Engineer: The target is the ricin B-type lectin domain of pierisin from Pieris brassicae: FRPIMDGDYNIFNLDLPNQVVDFSNQPDLLVHGHEFCDNENQTWHFTYNSTYHAYKIWSGRKSNLLLTWDSNATSKEMVVRAYTESRSKNQYWRIEQTGSKSYKLRNLENSNMILGLTNVSTSYGGLNLMVQDDSNGNSNLHSDWDIK

The starting minibinder is: MDIGEVRQLRALLQQAVESPDRKKYLERASRKAQEILDAVSGSDSALAVQLSKRLKHIVRVLIHSRNADNDQEALDVAQYAIKKVDEIIALLEQ

Predicted starting complex, target first:
């Protein structure tokens, strides 16, 4: 099932107002939540892979970088970054439509791991974006998104 | 893994900070970081696994730096990478 046509979108959080997935454009390549300001940092290009039934999600700011669950991060292993393309499944996302304009993004490396936003600030003035097991009792993970 | 290899990586990054030909030294640093990563990846020890994770991130950052939009962005990457390399050196010295 392919709920999203290839193209350029913003990824809006449905629970935290005016928050989108944003490439921080900092040297550590962190991706975080940020107030919507409709710039290239907040634009993402979706391309579907029919073999995996999953999407690569390319940064609009740096078109060779992909939304990536950095499963090799030293703390908690939940960090999201924009990295150059590899063959790793952690750069593929299955999009599950949960309503007419509501989606979950599941990482192909582990389908229990969903993209979510917390209300915890980053060092760059955004909100912490993470991949986390959706069966955990984490009440602060806001994992419903509108892709438009 | 030889801590001297990591210190050589740091030296290349320091040259990237100081040199007007910054991208040249970032490119050499990227290759050196990959060499160290490859050497470490042959071991399953807990230390080797942690070092591999840190080096993978450094390599990904340095590969991206080849496409820096301006000199300041390249400088910021070099300085960030030194910080991450210094964390590795501190880990190896404990």
């Amino acid at each position: 099932f392919r709920p999203i046509m290839d193209g350029d979108y913003n990824i809006f959080n449905l629970d935290l107002p005016n928050q989108v997935v944003d490439f921080s454009n900092q040297p550590d390549l962190l991706v975080h939540g940020h107030e919507f300001c409709d710039n290239e940092n907040q634009t993402w290009h979706f391309t579907y892979n029919s073999t995996y039934h999953a999407y690569k999600i390319w940064s609009g700011r740096k078109s060779n970088l992909l939304l990536t669950w950095d499963s090799n991060a030293t703390s908690k292993e939940m960090v999201v970054r924009a990295y150059t393309e590899s063959r790793s499944k952690n750069q593929y996302w299955r999009i599950e439509q949960t309503g007419s304009k509501s989606y979950k993004l599941r990482n192909l490396e582990n389908s229990n791991m969903i993209l979510g936003l917390t209300n915890v600030s980053t060092s760059y003035g955004g909100l912490n974006l993470m991949v986390q097991d959706d069966s955990n009792g984490n009440s602060n993970l806001h994992s419903d998104w509108d892709i438009k | 893994m030889d801590i001297g290899e990591v210190r050589q990586l740091r030296a290349l990054l320091q040259q990237a900070v100081e040199s007007p030909d910054r991208k040249k030294y970032l490119e050499r640093a990227s290759r050196k970081a990959q060499e160290i990563l490859d050497a470490v990846s042959g071991s399953d020890s807990a230390l080797a696994v942690q070092l591999s994770k840190r080096l993978k991130h450094i390599v990904r950052v340095l590969i991206h730096s080849r496409n820096a939009d301006n000199d300041q962005e390249a400088l910021d990457v070099a300085q960030y990478a030194i910080k991450k390399v210094d964390e590795i050196i501190a880990l190896l010295e404990q």

Analyst: Every structure and every effect of a mutation here is inferred from computational prediction, and none is measured.

Engineer: The first round changes the binder's V to L at position 61 and H to M at position 64. What happens?

Analyst: Predicted binding is sharply reduced. Both sit in helix 3, where V61 rests on the target's L29 and H64 on its L29, K62 and L65. The variant has no reliable docked arrangement, so neither mutation can be singled out. The starting design remains the template.

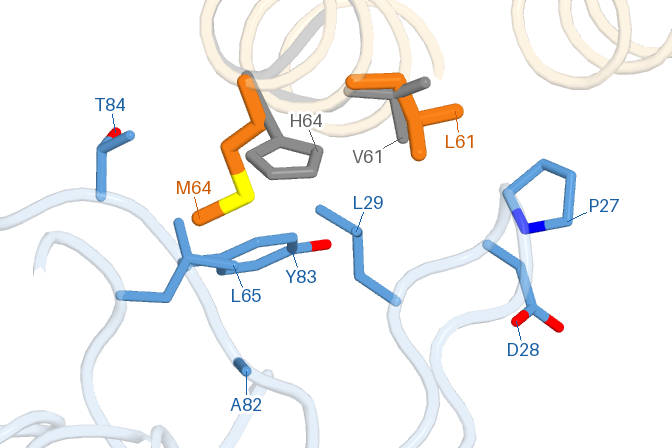
V to L at position 61 and H to M at position 64, overlaid on the earlier pose near target L29 and L65, with old side chains gray, new ones orange and target residues blue. Throughout, dashed lines are the polar contacts of just the one model drawn; only those that persist from model to model count as bonds in the text.

Engineer: What about D to L at position 69 with Y to H at position 80?

Analyst: The pair is computed to be strongly unfavorable. In the template, loop residue D69 forms salt bridges with the target's R61 and K62, while Y80 in helix 4 lies against the target's P27 and D28. Leucine cannot pair with a charge and histidine offers less surface, but the model places this variant too uncertainly to separate them.

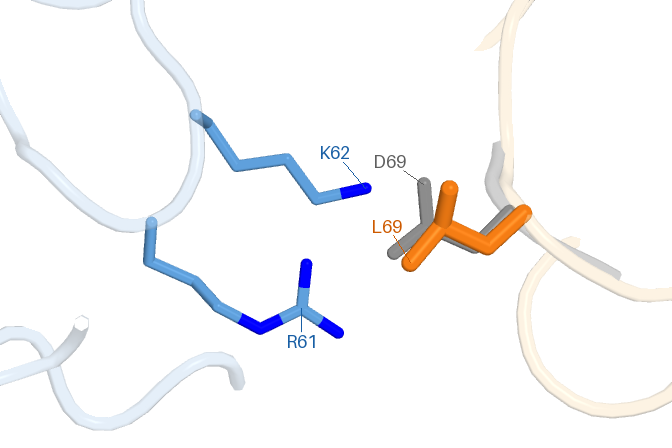
D to L at position 69, overlaid on the earlier pose beside target R61 and K62.

Engineer: And R to F at position 60 with E to Y at position 73?

Analyst: The modelled interface deteriorates badly, leaving no trustworthy pose. The binder's R60, in helix 3, leans on target Y83 and hydrogen-bonds to the target's T84 backbone; its E73, in helix 4, pairs with target K62. Phenylalanine cannot make that hydrogen bond and tyrosine lacks the charge, so either could matter.

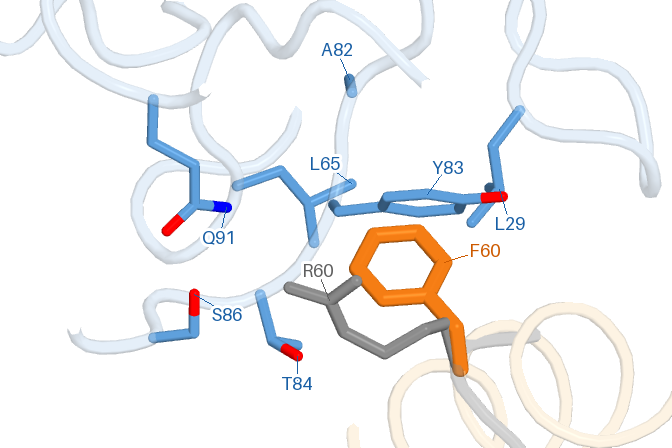
R to F at position 60, overlaid on the earlier pose near target Y83 and T84.

Engineer: Next is N to M at position 67 with Y to E at position 80.

Analyst: That is far inferior by the score, and its docking is uncertain. Binder N67, in helix 3, only grazes the target's K62 and N64. Glutamate would replace the Y80 ring with a negative charge near target D28, a plausible but unisolated cause.

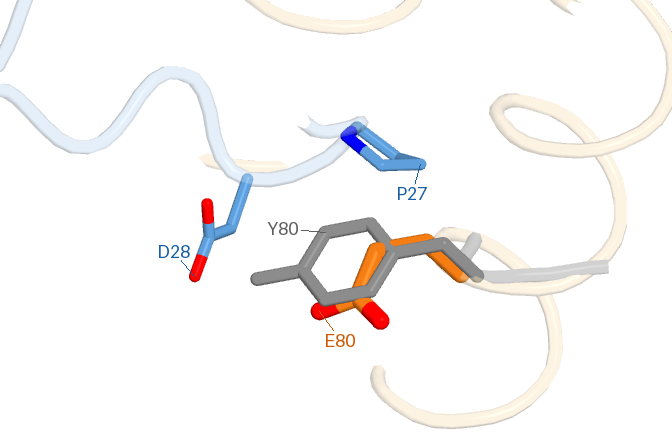
Y to E at position 80, overlaid on the earlier pose beside target P27 and D28.

Engineer: How does D to F at position 69 fare alone?

Analyst: Predicted binding is reduced. The ring rests against target K62, and the binder's A68 backbone gains a hydrogen bond to that lysine, but both salt bridges from position 69 disappear. This basic patch seems to prefer a complementary charge.

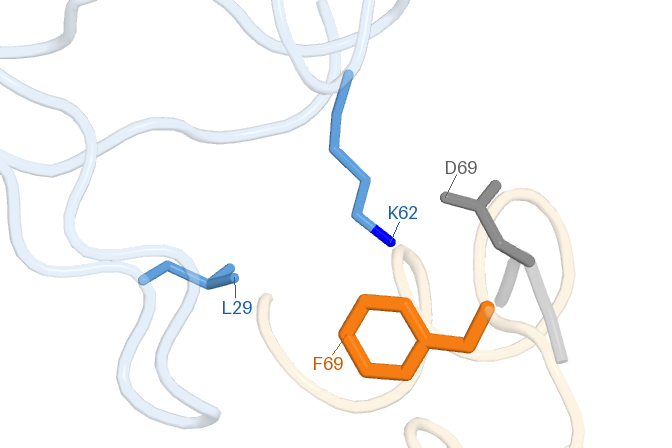
D to F at position 69 near target L29 and K62, with the old binder overlaid on the new pose.

Engineer: Suppose we combine R to D at position 60 with Y to H at position 80.

Analyst: The result is far inferior by the score. Binder D60 keeps arginine's contacts and adds a hydrogen bond to target T84, and H80 still meets target P27 and D28. Despite small gains elsewhere, the binder's D69 and E73 both lose their salt bridges to target K62, and its H64 leaves target L65. Those distant losses may explain the decline.

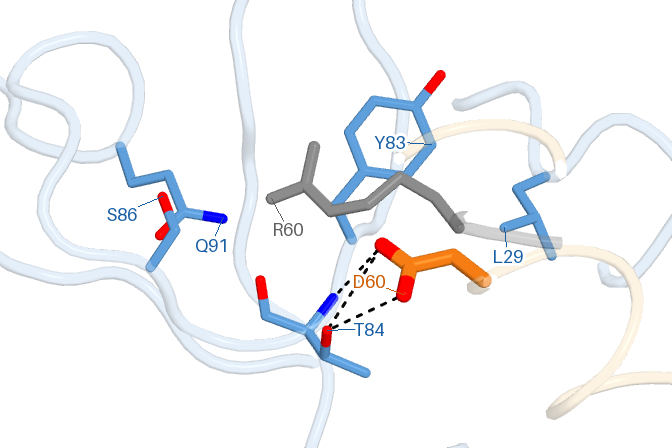
R to D at position 60 beside target Y83 and T84.

Engineer: What follows from H to Q at position 57 and R to L at position 60?

Analyst: Together they are computed to be highly unfavorable, with no dependable placement on the target. Binder H57, in helix 3, touches the target's D28, R81 and Y83 and hydrogen-bonds to Y83. Losing its ring could be costly, as could leucine's inability to hydrogen-bond with target T84.

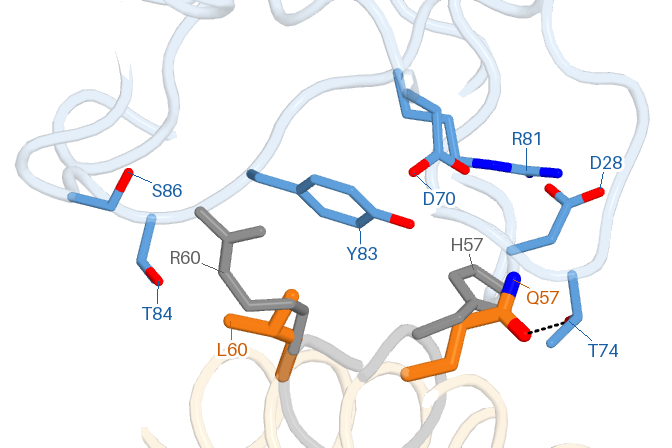
H to Q at position 57 and R to L at position 60 near target D28, R81, Y83 and T84.

Engineer: Now K to Q at position 56 and V to I at position 77?

Analyst: The modelled interface improves. In helix 3, K56 only brushes target N72, whereas Q56 hydrogen-bonds to it, as two amides readily can. In helix 4, I77 skims target P27 much as valine does. The new bond may help, though the credit belongs to the pair. This variant becomes the template.

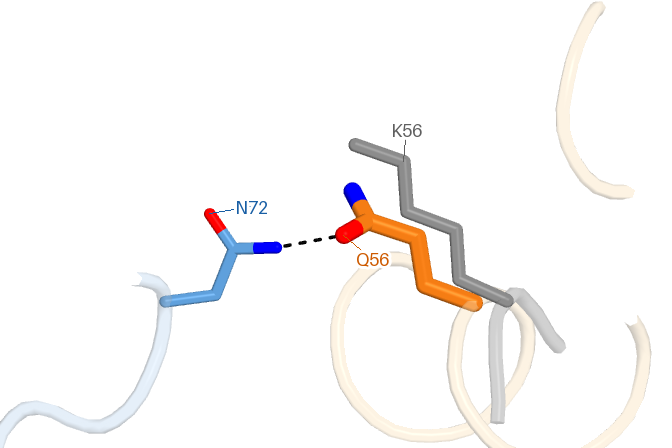
K to Q at position 56 beside target N72.

Engineer: On that template, what does Y to K at position 80 do?

Analyst: Predicted binding is greatly reduced, and no convincing pose remains. Lysine might seem a partner for target D28, but it removes the broad ring lying on target P27 and D28. That fit appears more valuable than an opposite charge.

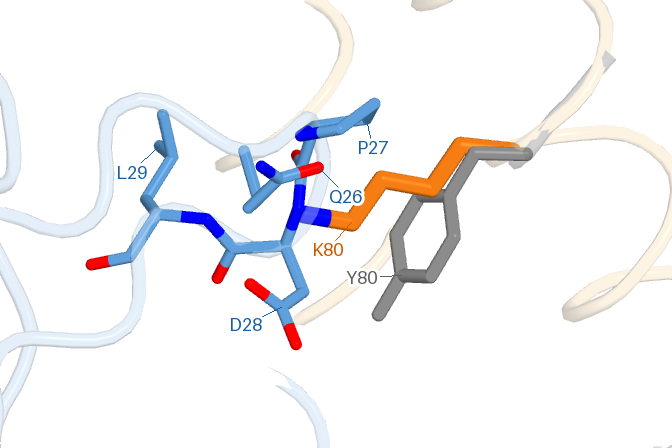
Y to K at position 80, overlaid on the earlier pose beside target P27 and D28.

Engineer: Take R to N at position 60 with V to I at position 61.

Analyst: Predicted binding is essentially unchanged. Binder N60 stays against target Y83 but loses the hydrogen bond to the target's T84 backbone, so that bond looks dispensable here. I61 covers target L29 as valine does. The template stays.

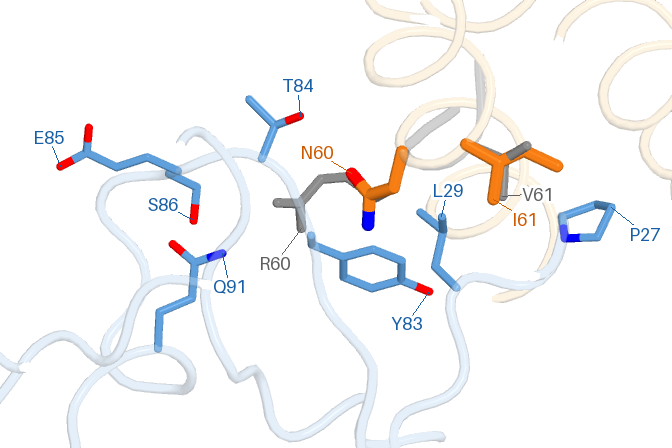
R to N at position 60 and V to I at position 61 near target L29, Y83 and T84.

Engineer: How about E to S at position 73 with Y to F at position 80?

Analyst: The modelled interface deteriorates markedly. Binder F80 preserves the contacts with target P27 and D28, but S73 has no lasting partner, forfeiting the salt bridge to target K62. Binder H57 also shifts its hydrogen bonding from target Y83 to D28 and R81. The missing charge is a reasonable suspect, though tyrosine's hydroxyl goes too.

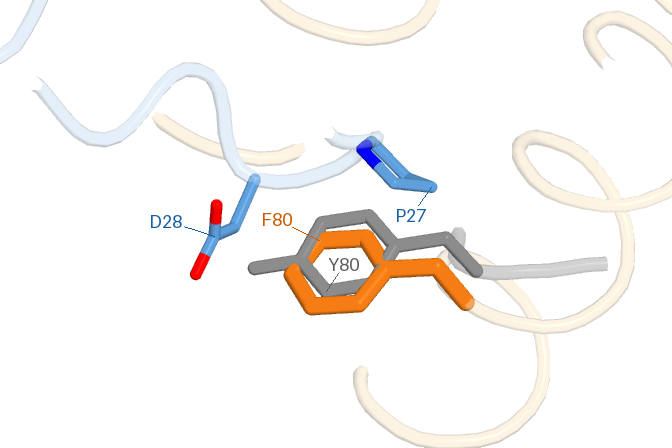
Y to F at position 80 beside target P27 and D28.

Engineer: And V to I at position 61 by itself?

Analyst: It is about level with the template by the score and is not retained. Both branched, hydrophobic side chains meet target L29, and the extra carbon brings no evident benefit.

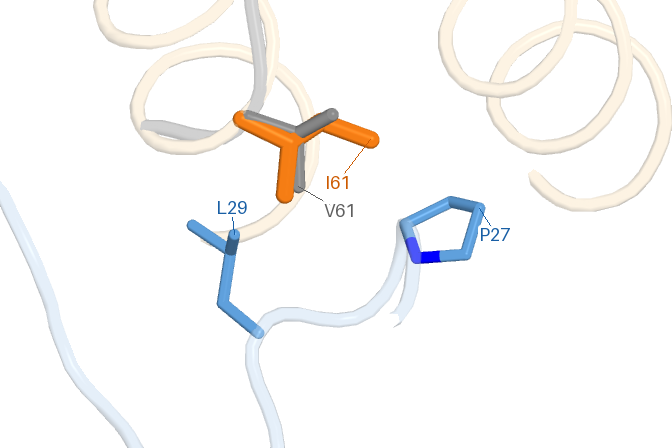
V to I at position 61 near target P27 and L29.

Engineer: What of R to Q at position 60 with Y to M at position 80?

Analyst: This combination is computed to be very unfavorable. Binder Q60 keeps arginine's contacts and adds a hydrogen bond to target T84. M80 still touches target P27 and D28, while binder H57 stops resting on target Y83. These modest contact changes do not explain so large a drop.

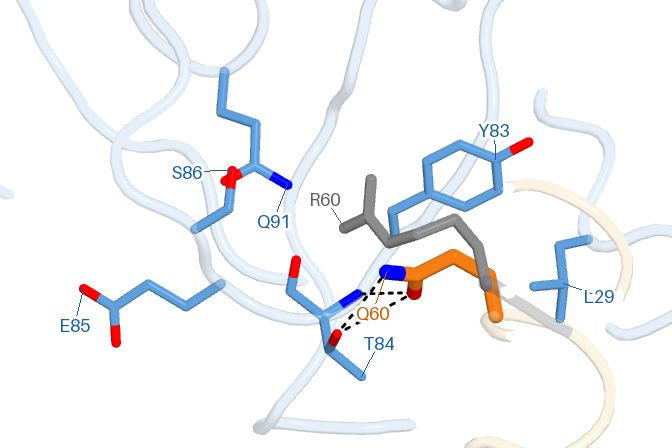
R to Q at position 60 near target Y83 and T84.

Engineer: Then V to I at position 61 with D to Q at position 76?

Analyst: The modelled interface holds roughly steady, and the template stays. Binder I61 again sits on target L29. Position 76, in helix 4, hardly reaches target P27 with either side chain, which may explain the tolerance.

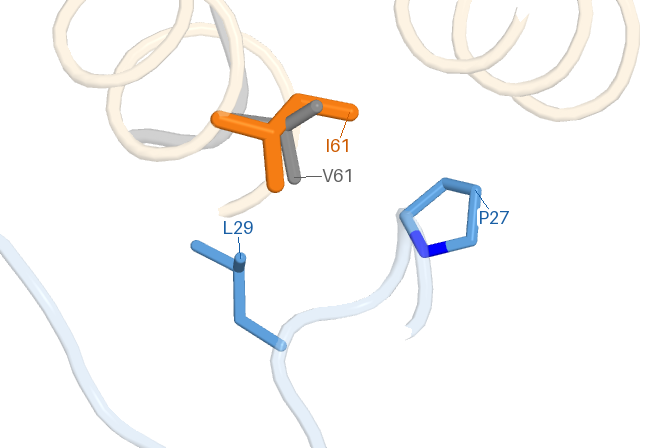
V to I at position 61 beside target P27 and L29.

Engineer: Consider H to N at position 64 with D to K at position 69.

Analyst: Predicted binding is heavily reduced. The smaller asparagine keeps target L29 but loses target K62 and L65. Binder K69 replaces the salt bridges with a positive charge near target R61, which should repel it. Either could contribute, and a new hydrogen bond from binder N67 to target N64 does not compensate.

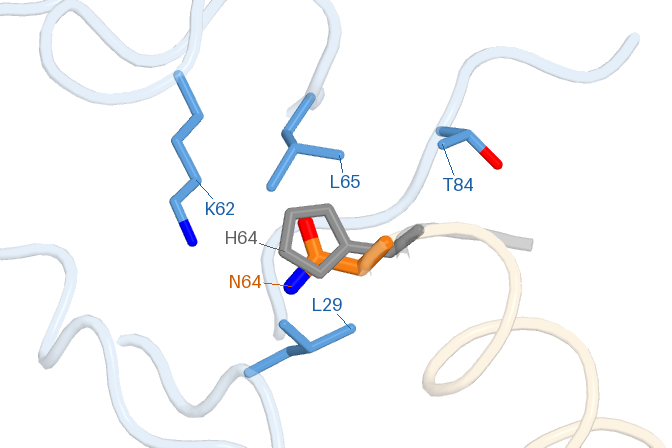
H to N at position 64 near target L29, K62 and L65.

Engineer: What does R to Q at position 60 do alone?

Analyst: It is superior by the score and becomes the template. Glutamine keeps target Y83 and the T84 backbone bond while adding another hydrogen bond to T84, which suits its amide. Binder H64 trades target K62 for N25, P27 and a hydrogen bond to the Q26 backbone, and either gain may help. Binder H57 again stops resting on target Y83, so that loss is tolerable. The comparison implicates methionine at position 80 in the earlier pairing.

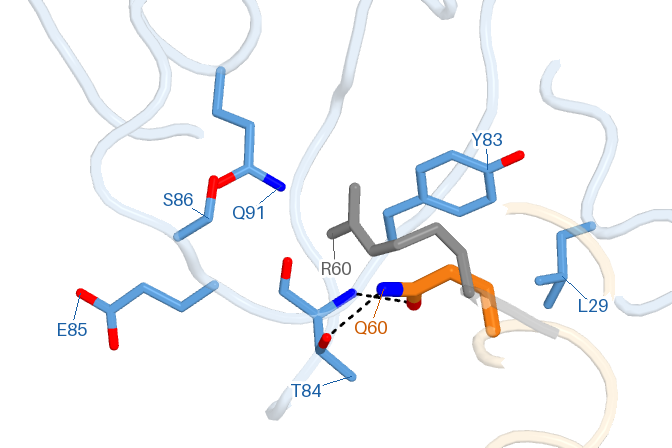
R to Q at position 60 beside target Y83 and T84.

Engineer: Which design is best overall?

Analyst: This one, carrying K to Q at position 56, R to Q at position 60 and V to I at position 77. It is far superior to the start by the score, with a confidently predicted interface: MDIGEVRQLRALLQQAVESPDRKKYLERASRKAQEILDAVSGSDSALAVQLSKRLQHIVQVLIHSRNADNDQEALDIAQYAIKKVDEIIALLEQ

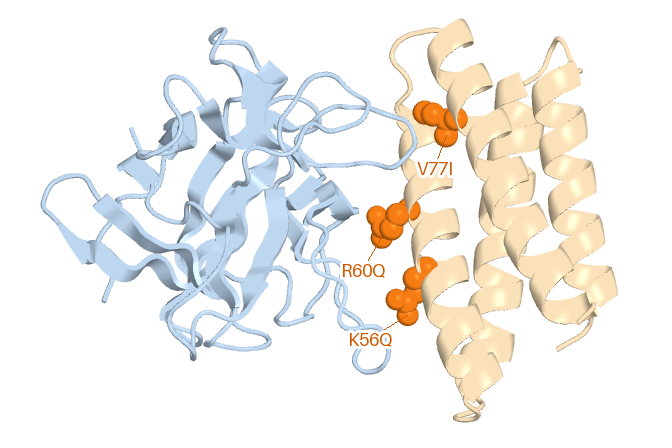
The whole final complex, with the target pale blue, the binder pale orange and the side chains that differ from the start as orange spheres.

Engineer: What does this target want from a binder?

Analyst: Along binder helix 3, the predictions favor glutamine at position 60 against target Y83 and T84, and valine or isoleucine at 61 near target L29. They support keeping H57 against target D28, R81 and Y83, and H64 against the target's N25 to L29 loop, though neither is changed alone. Binder K53 also pairs with target D70, and I63 rests on target T84. Q56 and I77 are favored together; in the final model I77 lies on target P27, while the Q56 hydrogen bond is no longer evident.

The predictions also favor acidic binder residues at 69 and 73, facing target R61 and K62, and tyrosine at 80 over target P27 and D28. They argue against removing or reversing those negative charges and against replacing that tyrosine, especially with lysine or methionine. Every variant that alters it is computed to be much worse, though most carry a second mutation.